# Sequence changes in an antibody Fv against a SAM domain-containing protein from Rotaria

Target, SAM domain-containing protein (Rotaria): MVVSTSLNVVSRRPERFTPSDVAAFVRGIDPSFDSLASRFLQEEIDGKALLLLTTDTLMRHMGLKLGPSLKIVHHIEKLKKT

Starting antibody, VH and VL, each chain numbered sequentially from its own first residue: VH: QVQLQQSGAELARPGASVKLSCKASGYDFDYSAIQWLKQRPGQGLEWIGAILPGINATKFTQKFKDKATLTADKSSTTAYMQLSSLASEDSAVYYCARGLRKYGAFAYWGQGTTLTVSS VL: QAVVTQESALTTSPGETVTLTCRSSTGAVTEENDANWVQEKPDHLFTGLIGGTSKRIPGVPARFSGSLIGDKAALIITGAQTEDEAIYFCALELNDDTVFGGGTKLTVL

In silico complex, binder last:
Amino acid sequence: MVVSTSLNVVSRRPERFTPSDVAAFVRGIDPSFDSLASRFLQEEIDGKALLLLTTDTLMRHMGLKLGPSLKIVHHIEKLKKT
Amino acid sequence: QVQLQQSGAELARPGASVKLSCKASGYDFDYSAIQWLKQRPGQGLEWIGAILPGINATKFTQKFKDKATLTADKSSTTAYMQLSSLASEDSAVYYCARGLRKYGAFAYWGQGTTLTVSS
Amino acid sequence: QAVVTQESALTTSPGETVTLTCRSSTGAVTEENDANWVQEKPDHLFTGLIGGTSKRIPGVPARFSGSLIGDKAALIITGAQTEDEAIYFCALELNDDTVFGGGTKLTVL
Repeated sequence: MVVSTSLNVVSRRPERFTPSDVAAFVRGIDPSFDSLASRFLQEEIDGKALLLLTTDTLMRHMGLKLGPSLKIVHHIEKLKKT
Repeated sequence: QVQLQQSGAELARPGASVKLSCKASGYDFDYSAIQWLKQRPGQGLEWIGAILPGINATKFTQKFKDKATLTADKSSTTAYMQLSSLASEDSAVYYCARGLRKYGAFAYWGQGTTLTVSS
Repeated sequence: QAVVTQESALTTSPGETVTLTCRSSTGAVTEENDANWVQEKPDHLFTGLIGGTSKRIPGVPARFSGSLIGDKAALIITGAQTEDEAIYFCALELNDDTVFGGGTKLTVL
């Protein structure tokens, strides 16, 4: 998938990510996140929404465990630092 | 103190492959895309593609998708471009450039690597 | 496809304001095309100036600005200086590709 497909998450600014870009970002964080990435896509989380997520929001609203939530937020914060 | 240091000039024969490098420093390598560009003498710039090292995601223009392979080594903060099946039209100066996601895609540039393909 | 078109050459004088333009063959240039402006000085010295249409890259002199004017992206140099003599490229995001224009050679006399 990643090798054979041109991915807009590479060049698009985070605040303009489509839900598909967000899903690609989440899937890229950890090999075990395939189903979680699909859920982000199903919830139509775009770039603006992604940048607003907190550990609390992920756990309370999406029902994620603490570990995955912390990992996602860590990578969101890395994404913001450019 | 953002710096992109590219590998030295390459001389190759037709049909060979070459791997060019772009060593990045002074920023978070994982989530700032490295762009690759080609400039032939007397011609403008062609965008080849880009890599986002943190998730190893790549994007290419159609012309280069079967010519170029982009990789990155996060531990050495180095991006690589491999060019295959070299031909005379691949002779050019190749640049890597780094974006600032808040500002632009081509903020800082490497010094270029000259590739000469000769028989 | 898509072609990005710039003036091939422009001449200005020190202290004058000059505007370089960047047109897309696919239609009007908008913020979604994420226009970038890059300066090439002699000996292949490339420097980013503007991205996201109007966002000046840190360290770039304030005389450089970017905007949309009509259907085109524009680079505006307010109070041109002799060291601004260079080739200026624009790049647009078009149909999932980044497409560079042919470059504008700016002469400052």

The structures and binding effects described here are plausible, but all of them are computed predictions, not measurements.

## Heavy-chain A33S and A57D with light-chain D96T

Determine whether binding rises after heavy-chain A33S, heavy-chain A57D and light-chain D96T are made together in the starting antibody.

Prediction: No, it falls. With A33S, A57D and D96T in place, modelled binding is plainly weaker. In the parent sequence, heavy-chain A33 (CDR-H1) lightly touches target V10, and heavy-chain A57 (CDR-H2) lies lightly against target V9 and V10. Light-chain D96 (CDR-L3) hydrogen-bonds to target N8. None of the three replacements settles into a reliable position. One likely contributor is the charge that A57D brings to a greasy valine patch, but the three changes are not separated. The parent sequence stays as it was.

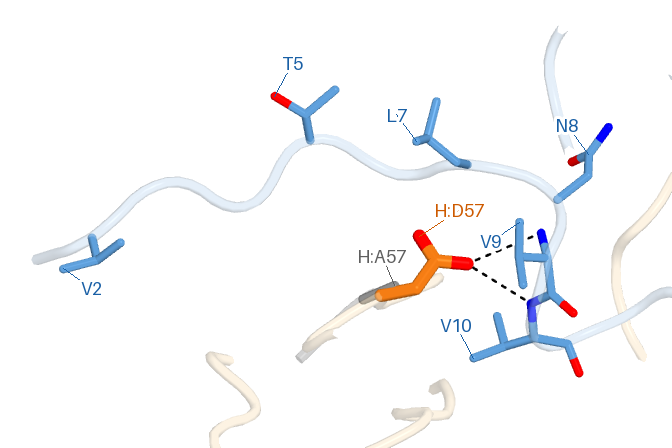
Close-up of heavy-chain A57D, with the old side chain gray, the new one orange, and target residues V2, T5, L7, N8, V9 and V10 blue. Throughout, dashed lines are the polar contacts of just the one model drawn; the discussion ignores those that don't recur across predictions.

## Heavy-chain K102R

Assume heavy-chain K102R is introduced into the parent sequence. Is binding to the target predicted to drop?

Prediction: No, it is predicted to rise. K102R gives a plain improvement. In CDR-H3, K102 makes only light contact with target R13, K80 and T82. As R102, the residue hydrogen-bonds to target R13 through its own backbone, and heavy-chain F60 gains a backbone hydrogen bond to target S6. The positive charge is kept and the new bonds come from the backbone, so the contacts do not show what the arginine side chain itself adds. K102R is carried forward into the parent sequence.

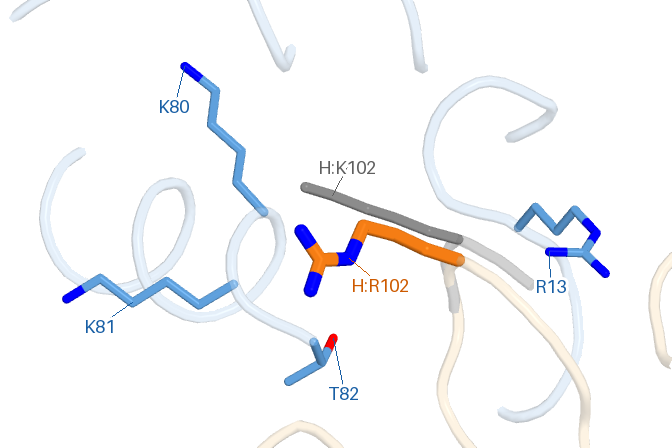
Close-up of heavy-chain K102R, with the old side chain gray, the new one orange, and target residues R13, K80, K81 and T82 blue.

## Heavy-chain D28E and R101M

In the computational model, do heavy-chain D28E and R101M together tighten or loosen the complex with the target?

Prediction: They loosen it, by a large margin. Before D28E and R101M, D28 (CDR-H1) forms a salt bridge with target K78. R101 (CDR-H3) uses its side chain to hydrogen-bond to the backbones of target V9, V10 and R12, and its own backbone bonds to target R13. It also lies against target P14 and T82. Neither E28 nor M101 is placed reliably. Methionine cannot offer the hydrogen bonds that arginine's side chain makes, which probably contributes, although D28E may share the blame. The parent sequence is unchanged.

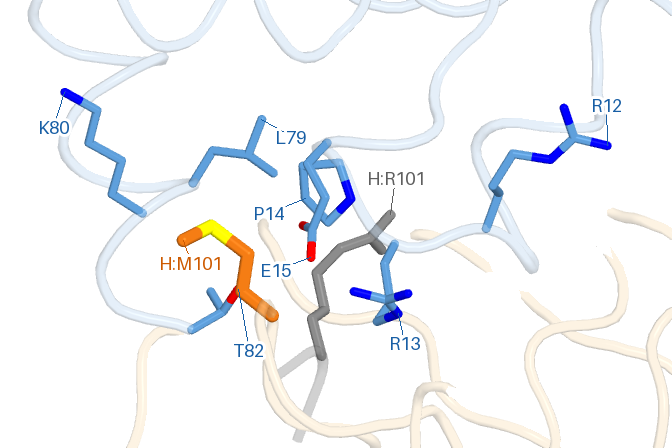
Close-up of heavy-chain R101M, with the old side chain gray, the new one orange, and target residues R12, R13, P14, E15, L79, K80 and T82 blue.

## Heavy-chain Y31H and R101V with light-chain K55Q

Which direction does the affinity for the target move with heavy-chain Y31H, heavy-chain R101V and light-chain K55Q?

Prediction: Downward, and far. Y31H, R101V and K55Q together cost the mutant much of its modelled affinity. In the parent sequence, heavy-chain Y31 (CDR-H1) rests against target F25, H75, K78, L79 and T82, with hydrogen bonds to H75 and, from its backbone, to T82. Heavy-chain R101 makes the CDR-H3 contacts already described. Light-chain K55 (CDR-L2) sits near target R13, an unfavorable pairing of like charges. All three new residues lack a dependable placement. Histidine is smaller than tyrosine and may cover less of this surface, but no single change can be singled out. The parent sequence remains in use.

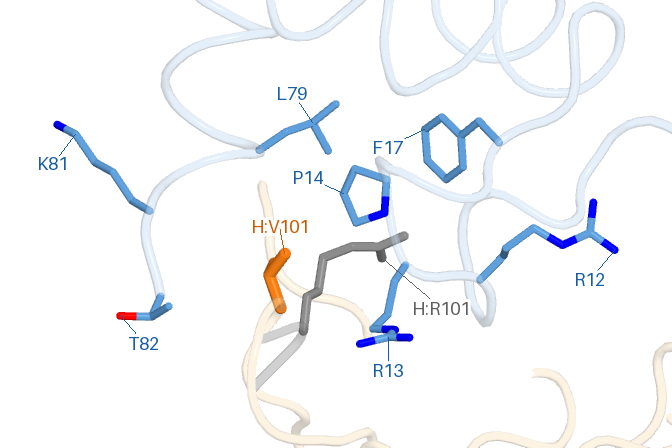
Close-up of heavy-chain R101V, with the old side chain gray, the new one orange, and target residues R12, R13, P14, F17, L79, K81 and T82 blue.

## Heavy-chain R101Q

Is heavy-chain R101Q an upgrade over the parent sequence for binding?

Prediction: No, it's a downgrade, and a plain one. This time R101Q stands alone, so the predicted loss belongs to it. The arginine's hydrogen bonds to target V9, V10, R12 and R13, and its contact with P14 and T82, give way to a glutamine with no settled position. Glutamine is polar but shorter and uncharged, so it may be unable to replace the whole set. The parent sequence keeps R101.

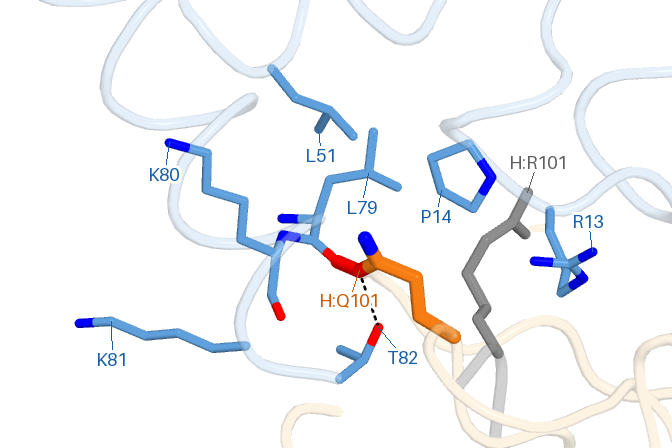
Close-up of heavy-chain R101Q, with the old side chain gray, the new one orange, and target residues R13, P14, L51, L79, K80, K81 and T82 blue.

## Heavy-chain R102E

Honestly, is heavy-chain R102E bad news for binding?

Prediction: Yes, binding suffers badly in the model. R102E is a single change, in CDR-H3, to the arginine adopted earlier. That residue's backbone hydrogen bond to target R13 is no longer seen with confidence, and E102 itself is not reliably placed. A negative charge close to target R13 might have been expected to help, so simple charge attraction does not explain the result, and neither do the contacts. The parent sequence keeps R102.

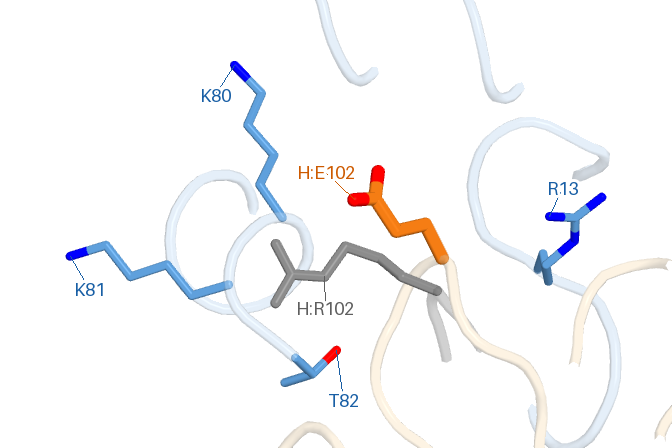
Close-up of heavy-chain R102E, with the old side chain gray, the new one orange, and target residues R13, K80, K81 and T82 blue.

## Heavy-chain R101D

Determine whether binding rises after heavy-chain R101D.

Prediction: No, it stays about flat. R101D swaps a positive side chain for a negative one, and D101 retains only its contact with target T82. Elsewhere, light-chain D34 (CDR-L1) gains a salt bridge with target R16. That new pairing of opposite charges may offset what the arginine gave up. Losing arginine's hydrogen bonds is therefore not always costly overall. With no predicted gain, the change is not carried forward.

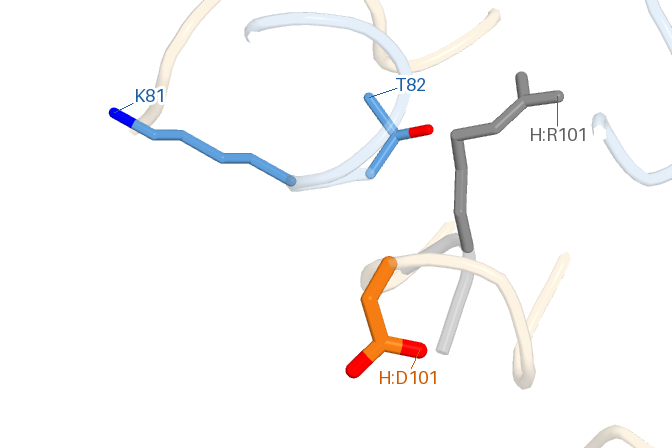
Close-up of heavy-chain R101D, with the old binder laid onto the new pose, the old side chain gray, the new one orange, and target residues K81 and T82 blue.

## Heavy-chain I55V and R101Q with light-chain G51N

Assume heavy-chain I55V, heavy-chain R101Q and light-chain G51N were introduced. Is binding to the target predicted to drop?

Prediction: Yes, predicted to drop, and by a lot. I55V, R101Q and G51N leave all three positions without a trustworthy pose. Beforehand, heavy-chain I55 (CDR-H2) sits against target V9 and G28, while light-chain G51, a framework residue, just grazes target R13. R101Q is already predicted to hurt by itself. Valine's smaller greasy side chain may add to the loss, but the shares of I55V and G51N cannot be told apart. The parent sequence carries on unchanged.

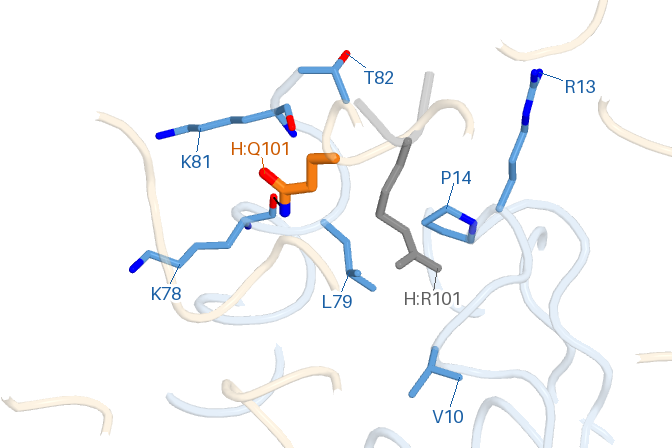
Close-up of heavy-chain R101Q, with the old side chain gray, the new one orange, and target residues V10, R13, P14, K78, L79, K81 and T82 blue.

## Heavy-chain R101Q and G104E

In the computational model, do heavy-chain R101Q and G104E tighten or loosen the complex with the target?

Prediction: They tighten it, by a large margin. Paired with G104E, R101Q belongs to a much stronger modelled binder, and both CDR-H3 changes enter the parent sequence. The antibody shifts on the target. Q101 now rests against target T82, while E104 makes no lasting contact. Heavy-chain Y31 gains contact and a backbone hydrogen bond with target R12, and heavy-chain W47 reaches target L7. In exchange, the D30 salt bridge with K78, Y31's contact with F25 and a backbone bond between T58 and L7 disappear. Since R101Q alone is predicted to hurt, the benefit seems to depend on the pairing, but the contacts do not explain its size.

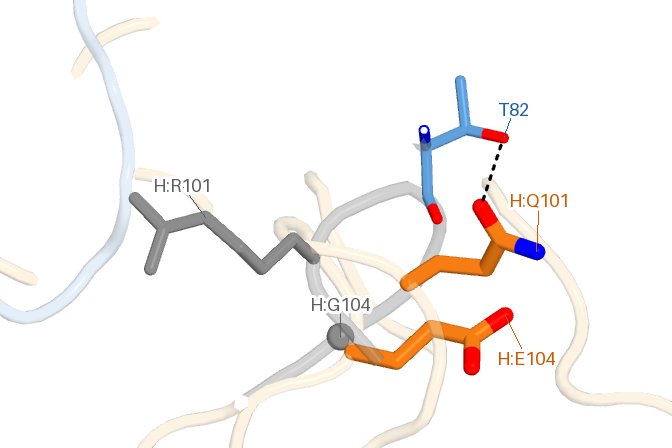
Close-up of heavy-chain R101Q and G104E, with the old binder laid onto the new pose, the old side chains gray, the new ones orange, and target residue T82 blue.

## Heavy-chain E104G and A105L with light-chain T98W

Which direction does the affinity for the target move with heavy-chain E104G, heavy-chain A105L and light-chain T98W?

Prediction: Upward, by a plain step. E104G, A105L and T98W all join the parent sequence, which returns position 104 to glycine. G104 lightly touches target R13. The former A105 has no steady contact, whereas L105 (CDR-H3) lies against target S11, R12 and R13. Light-chain T98 (CDR-L3) only grazes target L7, whereas W98 hydrogen-bonds to the backbone of S11. The pose moves again: Y31 trades R12 for T82, heavy-chain A33 meets V10, and W47 leaves L7. The bulkier leucine and tryptophan probably cover more of the target, though the credit cannot be divided.

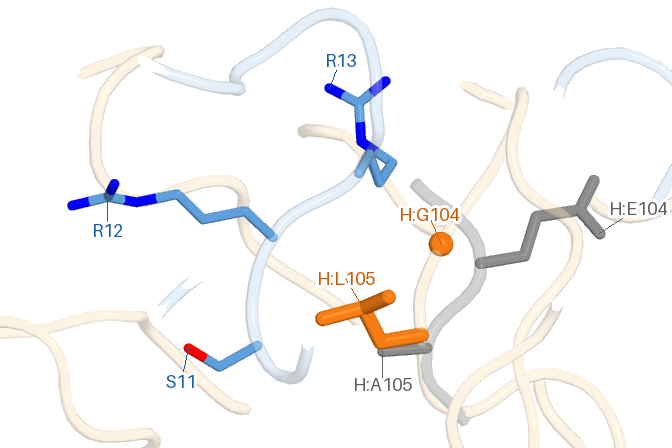
Close-up of heavy-chain A105L and E104G, with the old binder laid onto the new pose, the old side chains gray, the new ones orange, and target residues S11, R12 and R13 blue.

## Light-chain D34K

Is light-chain D34K an upgrade over the parent sequence for binding?

Prediction: No, it's a downgrade, of plain size. D34K removes a CDR-L1 aspartate that forms salt bridges with target R13 and R16. K34 merely brushes target S11, and the pose shifts. Heavy-chain L52 and I55 pick up greasy contacts, but Y31 loses T82 and A33 loses V10. Placing a positive lysine where an acid faced two arginines is the likely reason. The parent sequence keeps D34.

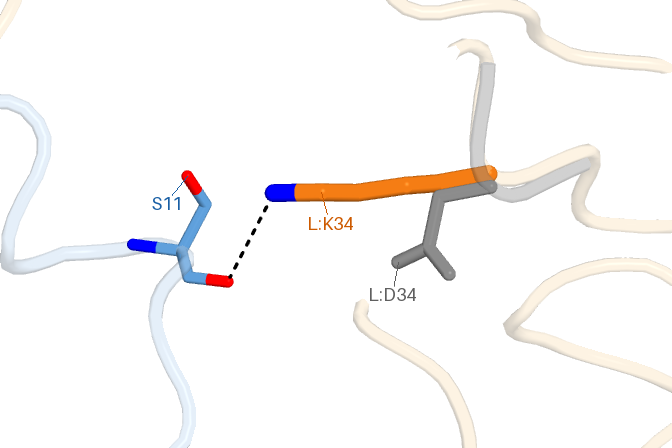
Close-up of light-chain D34K, with the old binder laid onto the new pose, the old side chain gray, the new one orange, and target residue S11 blue.

## Heavy-chain I55M and L105F with light-chain K55R

Honestly, are heavy-chain I55M, heavy-chain L105F and light-chain K55R bad news for binding?

Prediction: Yes, binding suffers greatly in the model. After I55M, L105F and K55R, several local contacts still look respectable. M55 touches target F25 and G28, where I55 touched G28 and I29. F105 covers the same S11, R12 and R13 as leucine did. Light-chain R55 gains a salt bridge with target E15 but remains near the like-charged R13. Meanwhile, heavy-chain Y31 loses its hydrogen bond to H75 and its contact with L79 and T82. That loss may outweigh the gains, but the responsible change is not isolated. The parent sequence stands.

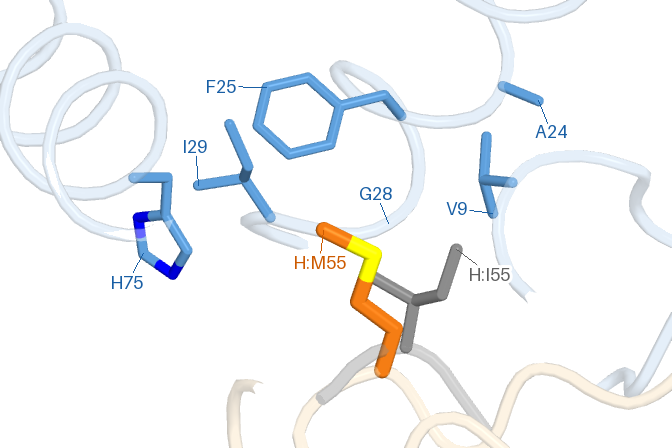
Close-up of heavy-chain I55M, with the old side chain gray, the new one orange, and target residues V9, A24, F25, G28, I29 and H75 blue.

## Heavy-chain L52F and N56I with light-chain G52S

Determine whether binding rises after heavy-chain L52F, heavy-chain N56I and light-chain G52S.

Prediction: No, it falls, plainly. L52F, N56I and G52S produce a weaker modelled binder even though each new residue finds something to touch. In CDR-H2, F52 presses against target V9 and F25, and I56 grazes V3. In CDR-L2, S52 hydrogen-bonds to target R13. Light-chain D34 loses its salt bridge with R16, but the contacts as a whole do not account for the fall. The parent sequence is kept.

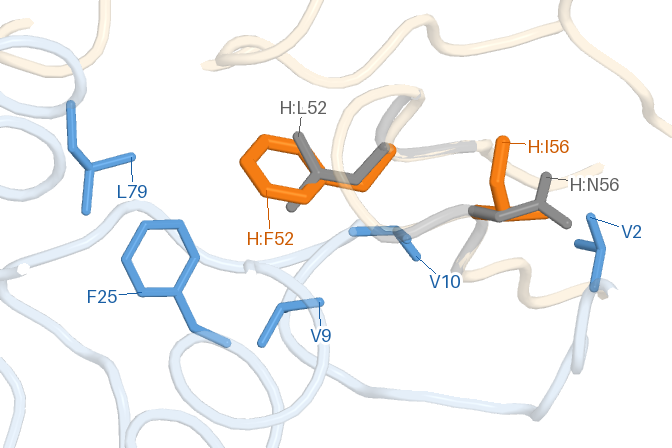
Close-up of heavy-chain L52F and N56I, with the old side chains gray, the new ones orange, and target residues V2, V9, V10, F25 and L79 blue.

## Light-chain W98Y

Assume light-chain W98Y were introduced. Is binding to the target predicted to drop?

Prediction: Yes, a large drop is predicted. W98Y acts alone, so the loss is its own. W98 hydrogen-bonds to the backbone of target S11, whereas Y98 only skims S11 and R16. Heavy-chain Y31 also loses contact with T82, and L105 with R12. Tyrosine is aromatic too, but smaller, so tryptophan's extra size probably matters here. The parent sequence keeps W98.

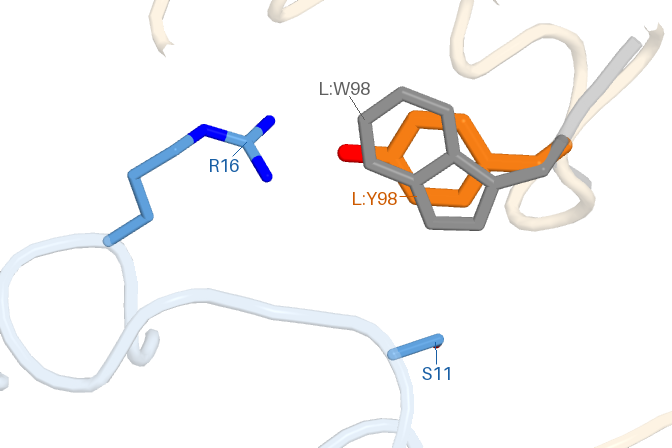
Close-up of light-chain W98Y, with the old side chain gray, the new one orange, and target residues S11 and R16 blue.

## Light-chain A35V

In the computational model, does light-chain A35V tighten or loosen the complex with the target?

Prediction: Neither; the modelled complex is about as strong as before. A35V lies in CDR-L1, where neither alanine nor valine has a steady target contact. That fits a small, greasy swap having little direct effect. Light-chain D34 does lose its salt bridge with target R16, with no clear predicted cost here. The parent sequence is not altered.

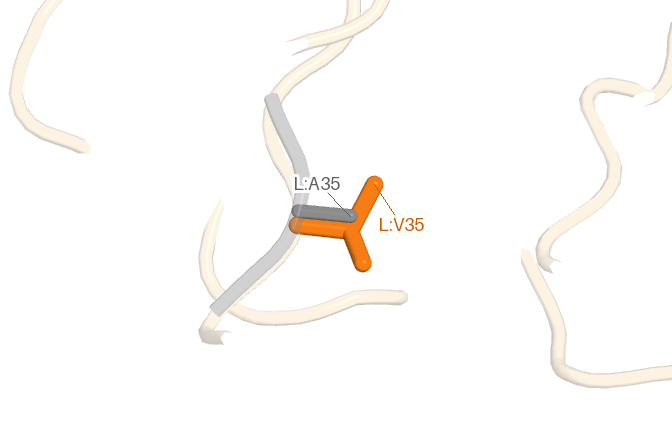
Close-up of light-chain A35V, with the old side chain gray and the new one orange; no target residue is close enough to be drawn.

## The best design and what this target wants

The best predicted design is the parent sequence carrying heavy-chain R101Q, K102R and A105L with light-chain T98W. Its modelled binding is far stronger than that of the starting antibody.

Best design, VH and VL: VH: QVQLQQSGAELARPGASVKLSCKASGYDFDYSAIQWLKQRPGQGLEWIGAILPGINATKFTQKFKDKATLTADKSSTTAYMQLSSLASEDSAVYYCARGLQRYGLFAYWGQGTTLTVSS VL: QAVVTQESALTTSPGETVTLTCRSSTGAVTEENDANWVQEKPDHLFTGLIGGTSKRIPGVPARFSGSLIGDKAALIITGAQTEDEAIYFCALELNDDWVFGGGTKLTVL

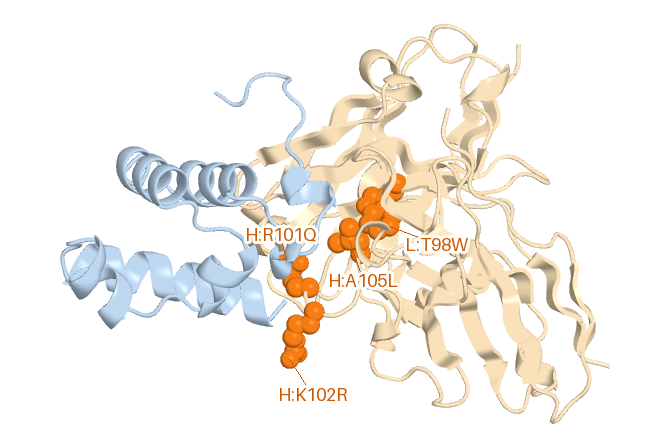
The whole final complex, with the target pale blue, the binder pale orange, and the side chains that differ from the start shown as orange spheres.

The predictions favor a binder that joins greasy and aromatic contacts to well-placed acids. On the heavy chain, Y31 spans target F25, H75, K78, L79 and T82, so a large aromatic that can also hydrogen-bond suits it. I55 meets G28 and I29; both mutants that replace it do worse, but always alongside other changes. L105 covers S11, R12 and R13, where a greasy side chain seems suitable.

On the light chain, W98 has the clearest support: tyrosine alone costs a great deal in the model. The target's arginines call for acids. D34 faces R13 and R16, E93 faces R16, and D96 faces R12, while heavy-chain D28 pairs with K78. Only D34 is tested alone, and lysine there is predicted to hurt.

Heavy-chain position 101 teaches caution. Glutamine hurts alone but belongs to the best design, so its value depends on its neighbors and the pose. At 102, arginine is favored over both lysine and glutamate, though the contacts do not say why. Position 104 has no settled preference.

What to avoid, on these predictions, is a positive charge at light-chain 34, a smaller aromatic at light-chain 98 and an acid at heavy-chain 102. More tentatively, a charge at heavy-chain 57, near the target's valines, also looks unwise. Extra contacts alone are no guarantee of stronger predicted binding.